Substitutions in a minibinder designed against an SprT domain-containing protein

The target was an SprT domain-containing protein from Flavobacteriales.

Target sequence: MILMRFIPVNAKEKIRDLINKHELNIIVVSERKTKRGDFRVYSNGLKKITLNQDSNKFRFLITLLHEISHQLVFQTFGNKVRPHGIEWKKVFKEISKAFMFDSIFPLSILNAFKMYLKNPKSSTDLDMELSMSLSEFDTLSDHFCIRQLEMGQLFLHKKKDIYKKISKKRKRYVCEKVSNRKLYLFQPNTLILEYNEKI

Starting binder sequence: EEPIVEYSFNDDAGDFAIEVNPNGDGNEEGREEQLQELIDQIKGLRKERGEREAEDLIEDLLEELKDDYLDEEEVKILKKLLQ

All structures and binding outcomes described here were predicted by computation, and none was measured experimentally.

The first variant changed binder Glu6 to Phe and Ile18 to Val, and it ranked about the same as the starting design, which remained the running best. Glu6, in the binder's first strand, had formed salt bridges with target Lys35 and Arg40 while lying near the like-charged Asp38. Phe rested against Asp38 and Arg40, so the lost attraction may have been offset by relief from repulsion. In the binder's loop, Val18 preserved the backbone hydrogen bond to target Leu185.

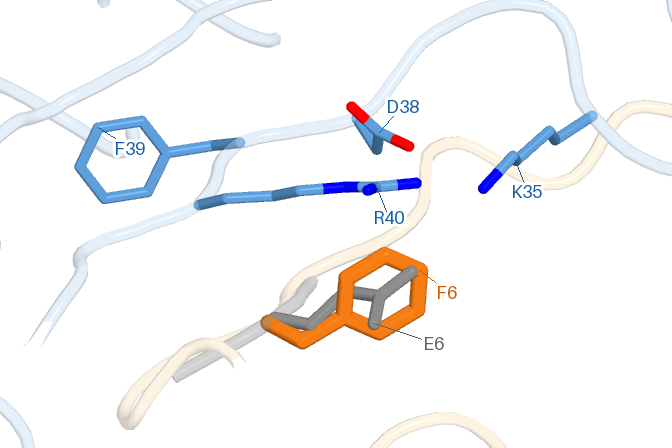
Binder Glu6 to Phe beside target Lys35, Asp38 and Arg40, with the old side chain in gray, the new one in orange and target residues in blue. Here and below, any dashes link polar atoms that lie close in one sampled model; only those that persist from model to model count as bonds in the text.

Changing binder Ala17 to Leu left the ranking essentially unchanged, and the substitution was not kept. Alanine at this loop position already touched target Tyr184 and Phe186, and leucine additionally reached His157 and Tyr163. These aromatic surroundings accommodated a larger hydrophobic side chain, but the extra contact brought no evident advantage.

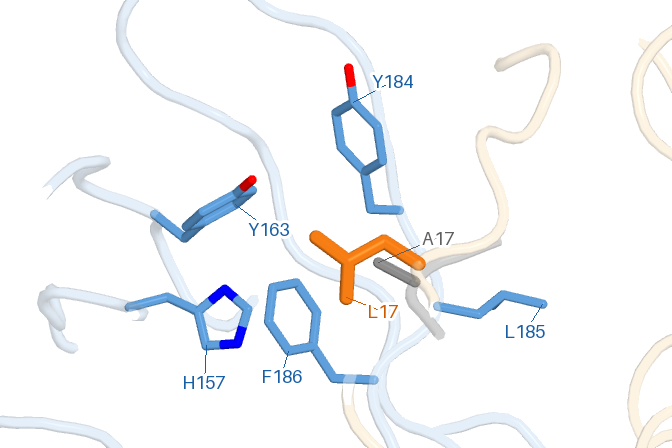
Binder Ala17 to Leu among target His157, Tyr163, Tyr184 and Phe186.

With Glu19 changed to Phe in the same loop, the binder ranked level with the running best, which was retained. Phe still lay against target Lys182 and Tyr184 but could not form the glutamate's salt bridge to the lysine. Binder Glu33 paired with Lys182 instead, possibly compensating.

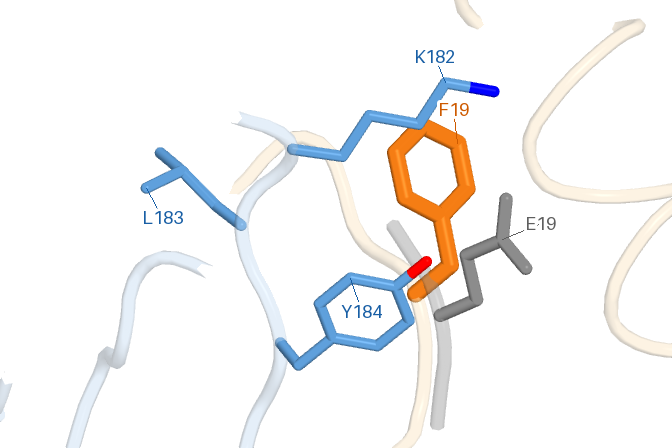
Binder Glu19 to Phe near target Lys182 and Tyr184.

Substitution of binder Tyr7 to Arg made no appreciable difference and was set aside. Both residues held this part of the first strand to target Phe39 by backbone hydrogen bonding, and both contacted His70 and Pro83. Arginine gave up the ring's packing against Phe39 and added a hydrogen bond to Asn79, apparently an even exchange.

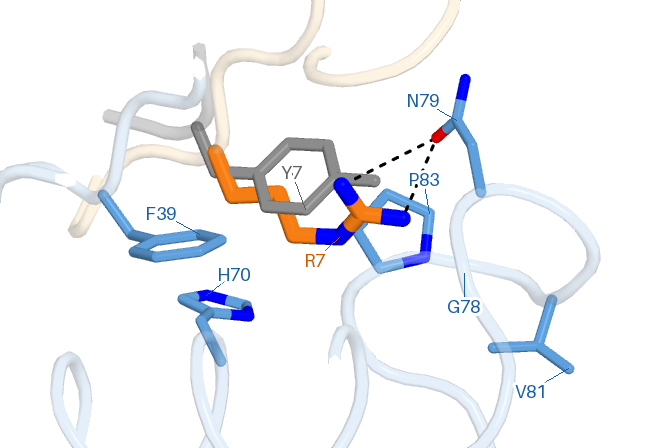
Binder Tyr7 to Arg with target Phe39, His70, Asn79 and Pro83.

A variant combining binder Val20 to Thr and Asp67 to Tyr ranked about as well as the running best, and neither change was adopted. Threonine, similar in shape to valine, maintained the loop's backbone hydrogen bond to target Leu183 and its packing against Leu183 and Leu185. In the second helix, Asp67 had made a backbone hydrogen bond to target Arg170, whereas Tyr67 only grazed that residue.

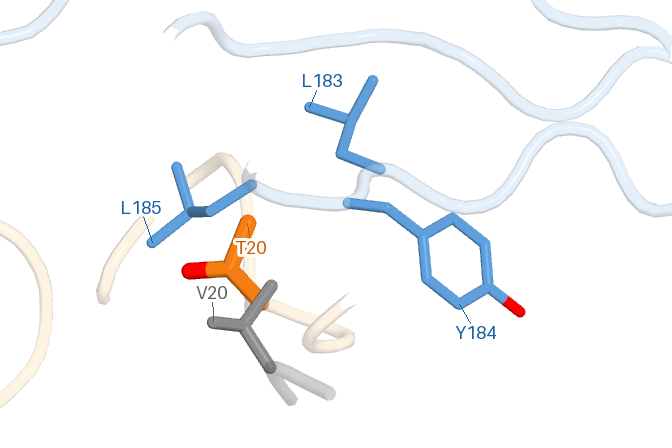
Binder Val20 to Thr next to target Leu183, Tyr184 and Leu185.

Binder Asp11 to Tyr, just beyond the first strand, neither raised nor lowered the ranking noticeably and was dropped. Aspartate had formed a salt bridge with target Arg36 but also sat close to the negatively charged Asp125. Tyrosine removed both interactions, kept the backbone hydrogen bond to Thr34 and lay along the target from Lys33 to Arg36. The charge therefore seemed dispensable.

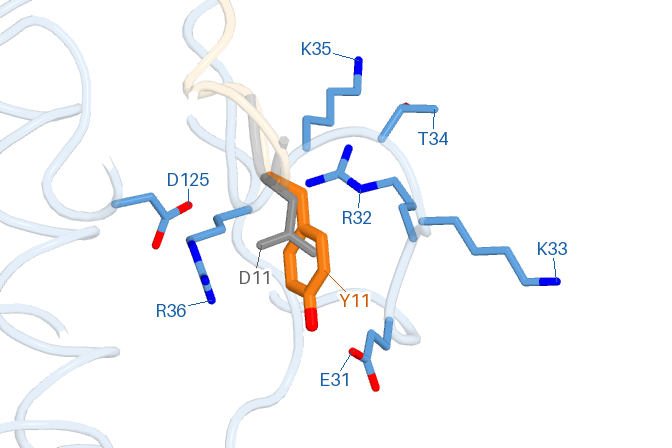
Binder Asp11 to Tyr alongside target Lys33, Thr34, Lys35, Arg36 and Asp125.

The variant carrying binder Leu57 to Tyr also ranked on a par with the starting design and did not replace it. From the second helix, leucine had scarcely reached target Ser122 and Leu126, while the larger tyrosine settled against Leu126. Elsewhere, binder Asp11 lost its hold on target Thr34, which may have cancelled any benefit.

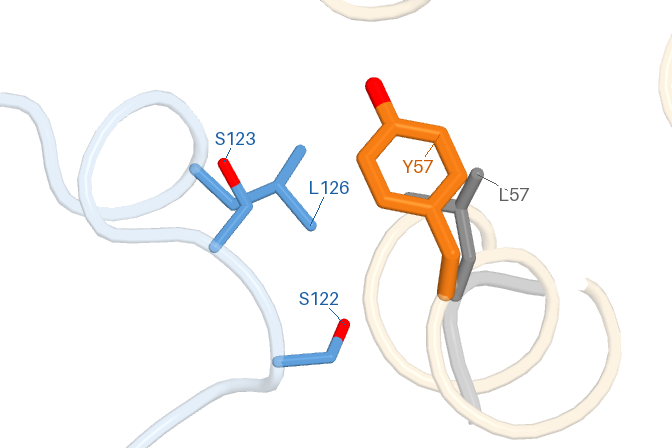
Binder Leu57 to Tyr near target Ser122 and Leu126.

Changing binder Glu6 to Gln gave a similar ranking, so glutamate stayed. The neutral amide lost the salt bridges to target Lys35 and Arg40 but hydrogen-bonded to Asp38, which the original carboxylate would have repelled. This mixed patch of charges appeared to accept either side chain.

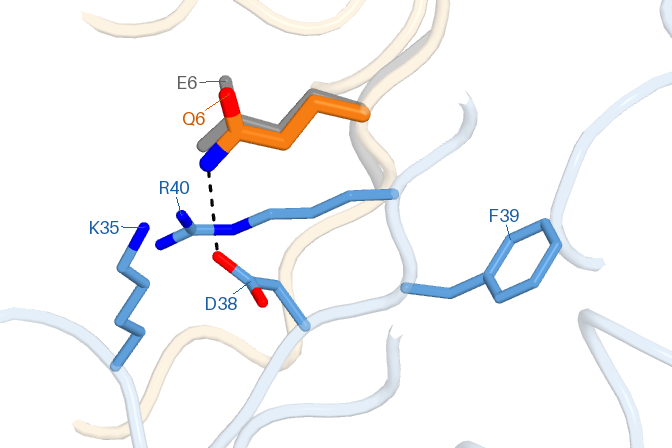
Binder Glu6 to Gln among target Lys35, Asp38 and Arg40.

Binder Glu6 to Leu together with Phe9 to Met ranked no better or worse overall, and the pair was not carried forward. Leu6 traded the salt bridges for contact with target Asp38 and Arg40. Further along the strand, Met9 retained the backbone hydrogen bonds to target Arg36 and Gly37 and occupied the site lined by Thr63, His66, Ser123 and Thr124, although it no longer leaned on Arg36. A flexible hydrophobic chain could apparently stand in for the ring.

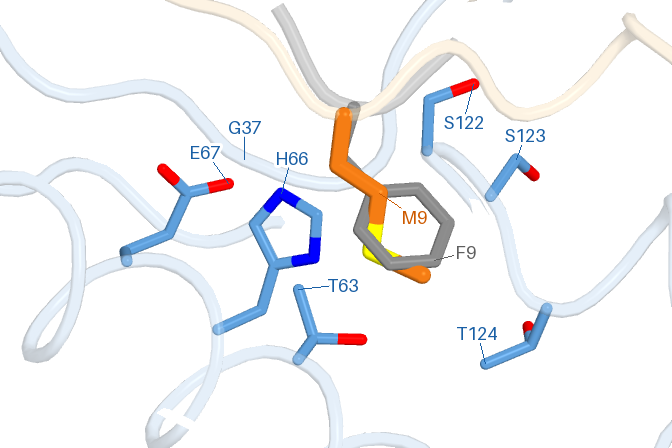
Binder Phe9 to Met with target Thr63, His66, Ser123 and Thr124.

With binder Ile18 changed to Leu, the design ranked far better and became the running best. The loop's backbone hydrogen bond to target Leu185 persisted, and leucine gained contact with Arg172. Binder Asp68 also exchanged a hydrogen bond to the backbone of target Arg170 for a salt bridge with its side chain. Leucine branches farther from the backbone than isoleucine or valine, which may have let the loop fit more comfortably, although these modest contact changes did not fully explain so large a gain.

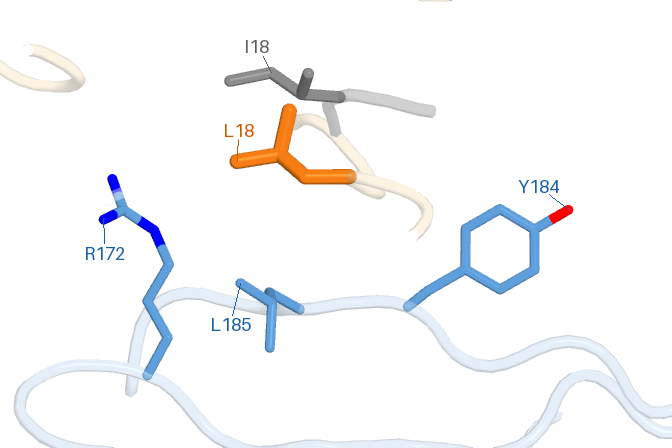
Binder Ile18 to Leu beside target Arg172, Tyr184 and Leu185.

On the Leu18 background, binder Asp11 to Thr ranked about the same as the running best and was not retained. Threonine kept the backbone hydrogen bond to target Thr34 and added hydrogen bonds to the backbone of Lys33 and Thr34. It also removed both the salt bridge with Arg36 and the repulsion from Asp125, and binder Leu18 lost contact with target Arg172. The gains and losses seemed to balance.

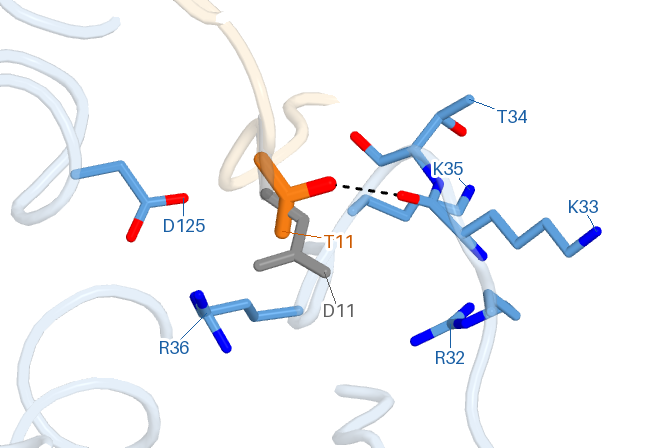
Binder Asp11 to Thr with target Lys33, Thr34, Arg36 and Asp125.

The next variant paired binder Gly14 to Asn with Tyr69 to Ala; it ranked better, and both substitutions entered the running best. Glycine in the loop had made little contact with target Leu126 and Gln187, whereas asparagine rested against both and hydrogen-bonded to Arg172. Position 69, in the second helix, was only marginally in contact with the target before and after. Binder Leu18 gained packing against target Leu185 and lost it against Arg172, while Asp11 drew away from target Thr34. The asparagine contacts offered a plausible explanation, but neither substitution was tested alone.

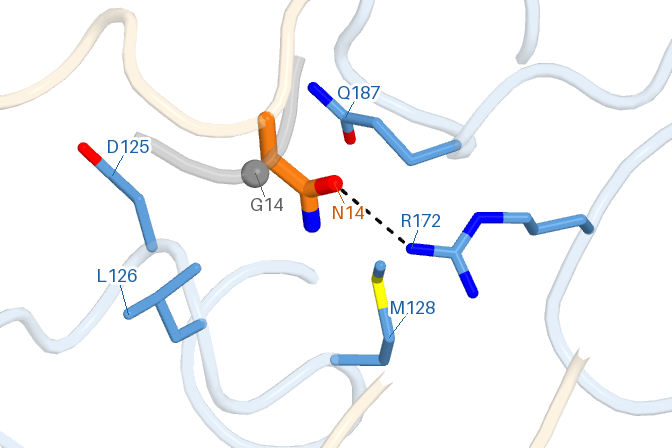
Binder Gly14 to Asn among target Leu126, Arg172 and Gln187.

Binder Asp12 to Phe ranked far worse than this running best and was discarded. The loop aspartate had only brushed target Thr34. Phe12 made a backbone hydrogen bond to target Asp125 and lay against Leu126, while binder Asn14 lost its contacts with target Leu126 and Arg172, and binder Asp11 no longer rested on target Arg36. The bulky ring may have disturbed the loop at its neighbors' expense.

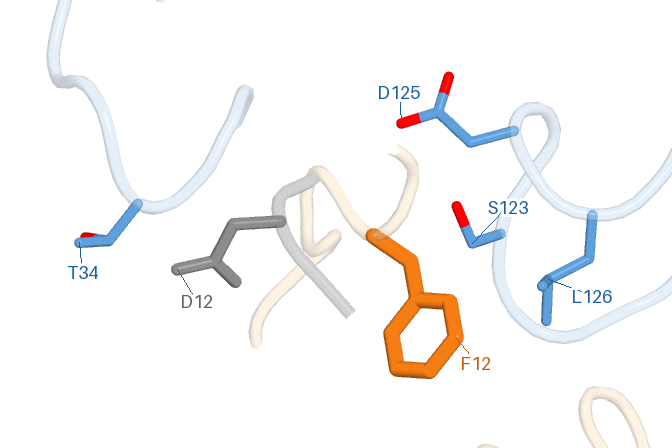
Binder Asp12 to Phe near target Thr34, Asp125 and Leu126.

Combining binder Asp12 to Phe with Asp67 to Glu likewise ranked far worse, leaving the running best in place. This time Phe12 made only faint contact with target Asp125. Glu67 kept the backbone hydrogen bond to target Arg170 but lacked the salt bridge that Asp67 had by then formed with Lys171, and binder Asp68 lost its salt bridge with Arg170. Since Phe12 alone had caused a large drop, Glu67 could not be assigned the blame. The Asn14 contacts survived here, so their loss was not a general explanation.

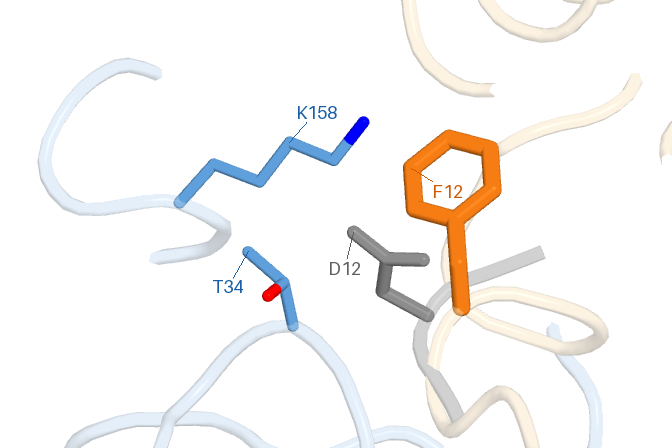
Binder Asp12 to Phe with target Thr34 and Lys158.

Binder Asp11 to Thr was then tested on the design containing Asn14, Leu18 and Ala69, where it ranked better and was adopted. In this background, Asp11 touched target Lys35 and Arg36 and remained near Asp125, but had neither its earlier salt bridge nor its backbone hydrogen bond to Thr34. Threonine restored that backbone bond, hydrogen-bonded to the backbone of Lys33, Thr34 and Lys35, and removed the repulsion. Binder Asp12 also came to rest against target Thr34. The substitution probably helped more than before because the aspartate now had less to give up.

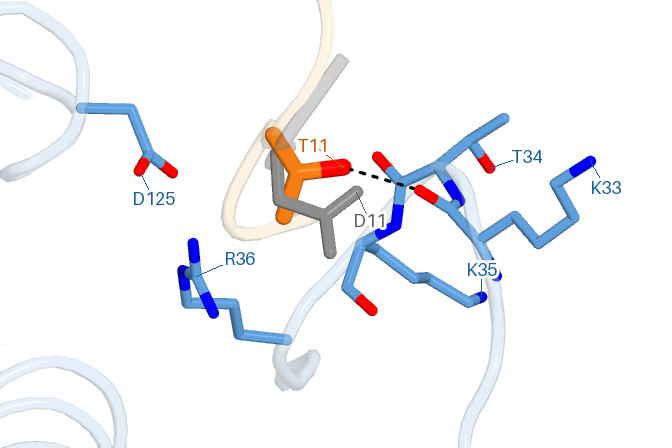
Binder Asp11 to Thr beside target Lys33, Thr34, Lys35, Arg36 and Asp125.

Changing binder Ile4 to Gly produced a design that ranked far worse, and isoleucine was kept. In the first strand, Ile4 had hydrogen-bonded through its backbone to target Val41 and lain against Val41, Tyr42 and Ser43. Glycine lost the hydrogen bond and nearly all this contact. Binder Pro3 also parted from target Arg40 and Tyr42, and Val5 lost its packing against target Val41. Replacing a branched, strand-favoring residue with flexible glycine probably frayed this end of the strand pairing.

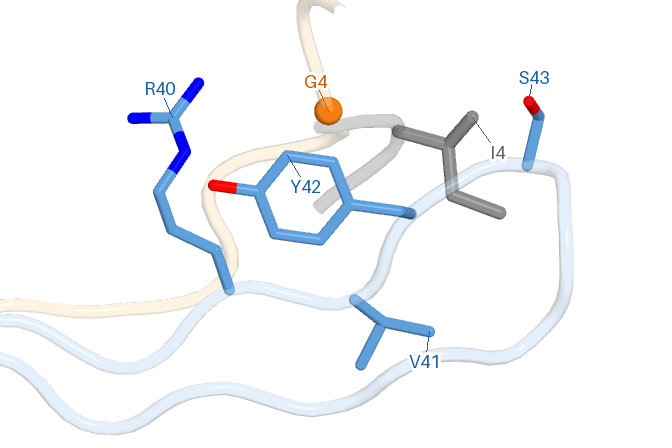
Binder Ile4 to Gly along target Arg40, Val41, Tyr42 and Ser43.

With Thr11 in place, binder Asp12 to Phe ranked worse and was not kept. The aspartate's contact with target Thr34 gave way to a backbone hydrogen bond with Asp125 and packing against Leu126. Binder Asn14 again lost contact with that leucine, and Thr11 lost its hydrogen bond to the backbone of target Lys35. No single lost contact accounted for every Phe12 result, suggesting that the loop itself may have suited a small polar residue.

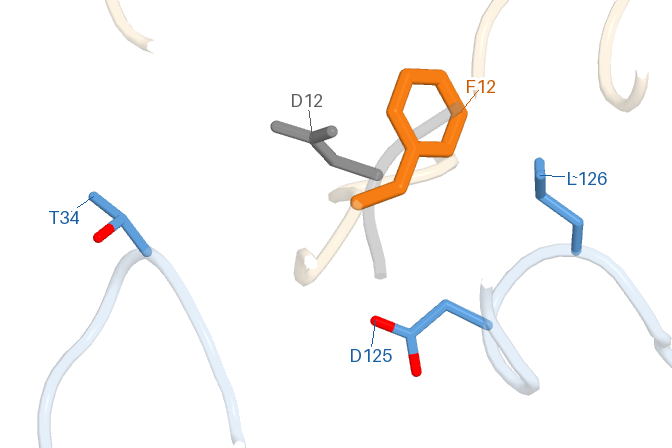
Binder Asp12 to Phe with target Thr34, Asp125 and Leu126.

The best design overall carried Asp11 to Thr, Gly14 to Asn, Ile18 to Leu and Tyr69 to Ala. It ranked far better than the starting design, and its interface was predicted with confidence.

Final binder sequence: EEPIVEYSFNTDANDFALEVNPNGDGNEEGREEQLQELIDQIKGLRKERGEREAEDLIEDLLEELKDDALDEEEVKILKKLLQ

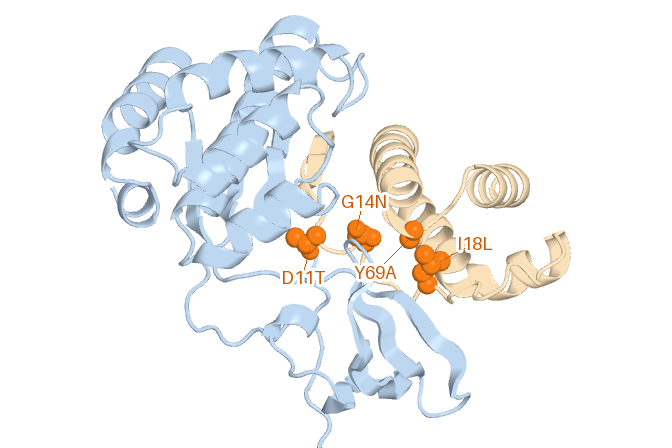
The final complex, with the target in pale blue, the binder in pale orange and side chains that differ from the start as orange spheres.

Taken together, the predictions favored a binder that paired its backbone with two stretches of the target. Along the first, from target Arg36 to Val41, binder Ile4, Val5, Tyr7 and Phe9 supplied the hydrogen bonds. Position 4 favored isoleucine over glycine, and position 9 placed a hydrophobic side chain against target Thr63 and His66. Just beyond the strand, a small neutral hydrogen-bonding residue, Thr11, suited the target backbone from Lys33 to Lys35 once Asn14 and Ala69 were present.

Along the second stretch, binder Leu18 and Val20 paired with target Leu185 and Leu183, and leucine was strongly preferred to isoleucine at position 18. Between the stretches, the polar Asn14 linked target Leu126, Arg172 and Gln187, although its benefit was seen only together with Ala69. The binder's second helix presented acidic side chains to basic target residues, with Asp56 and Glu59 meeting Arg82, and Glu64, Asp67 and Asp68 meeting the run from Arg170 to Arg172, but their individual contributions were not isolated.

The predictions gave no reward for added bulk at binder positions 17 and 57, or for the alternatives tried at positions 6, 7 and 19. They argued most clearly for avoiding glycine at position 4 and phenylalanine at position 12.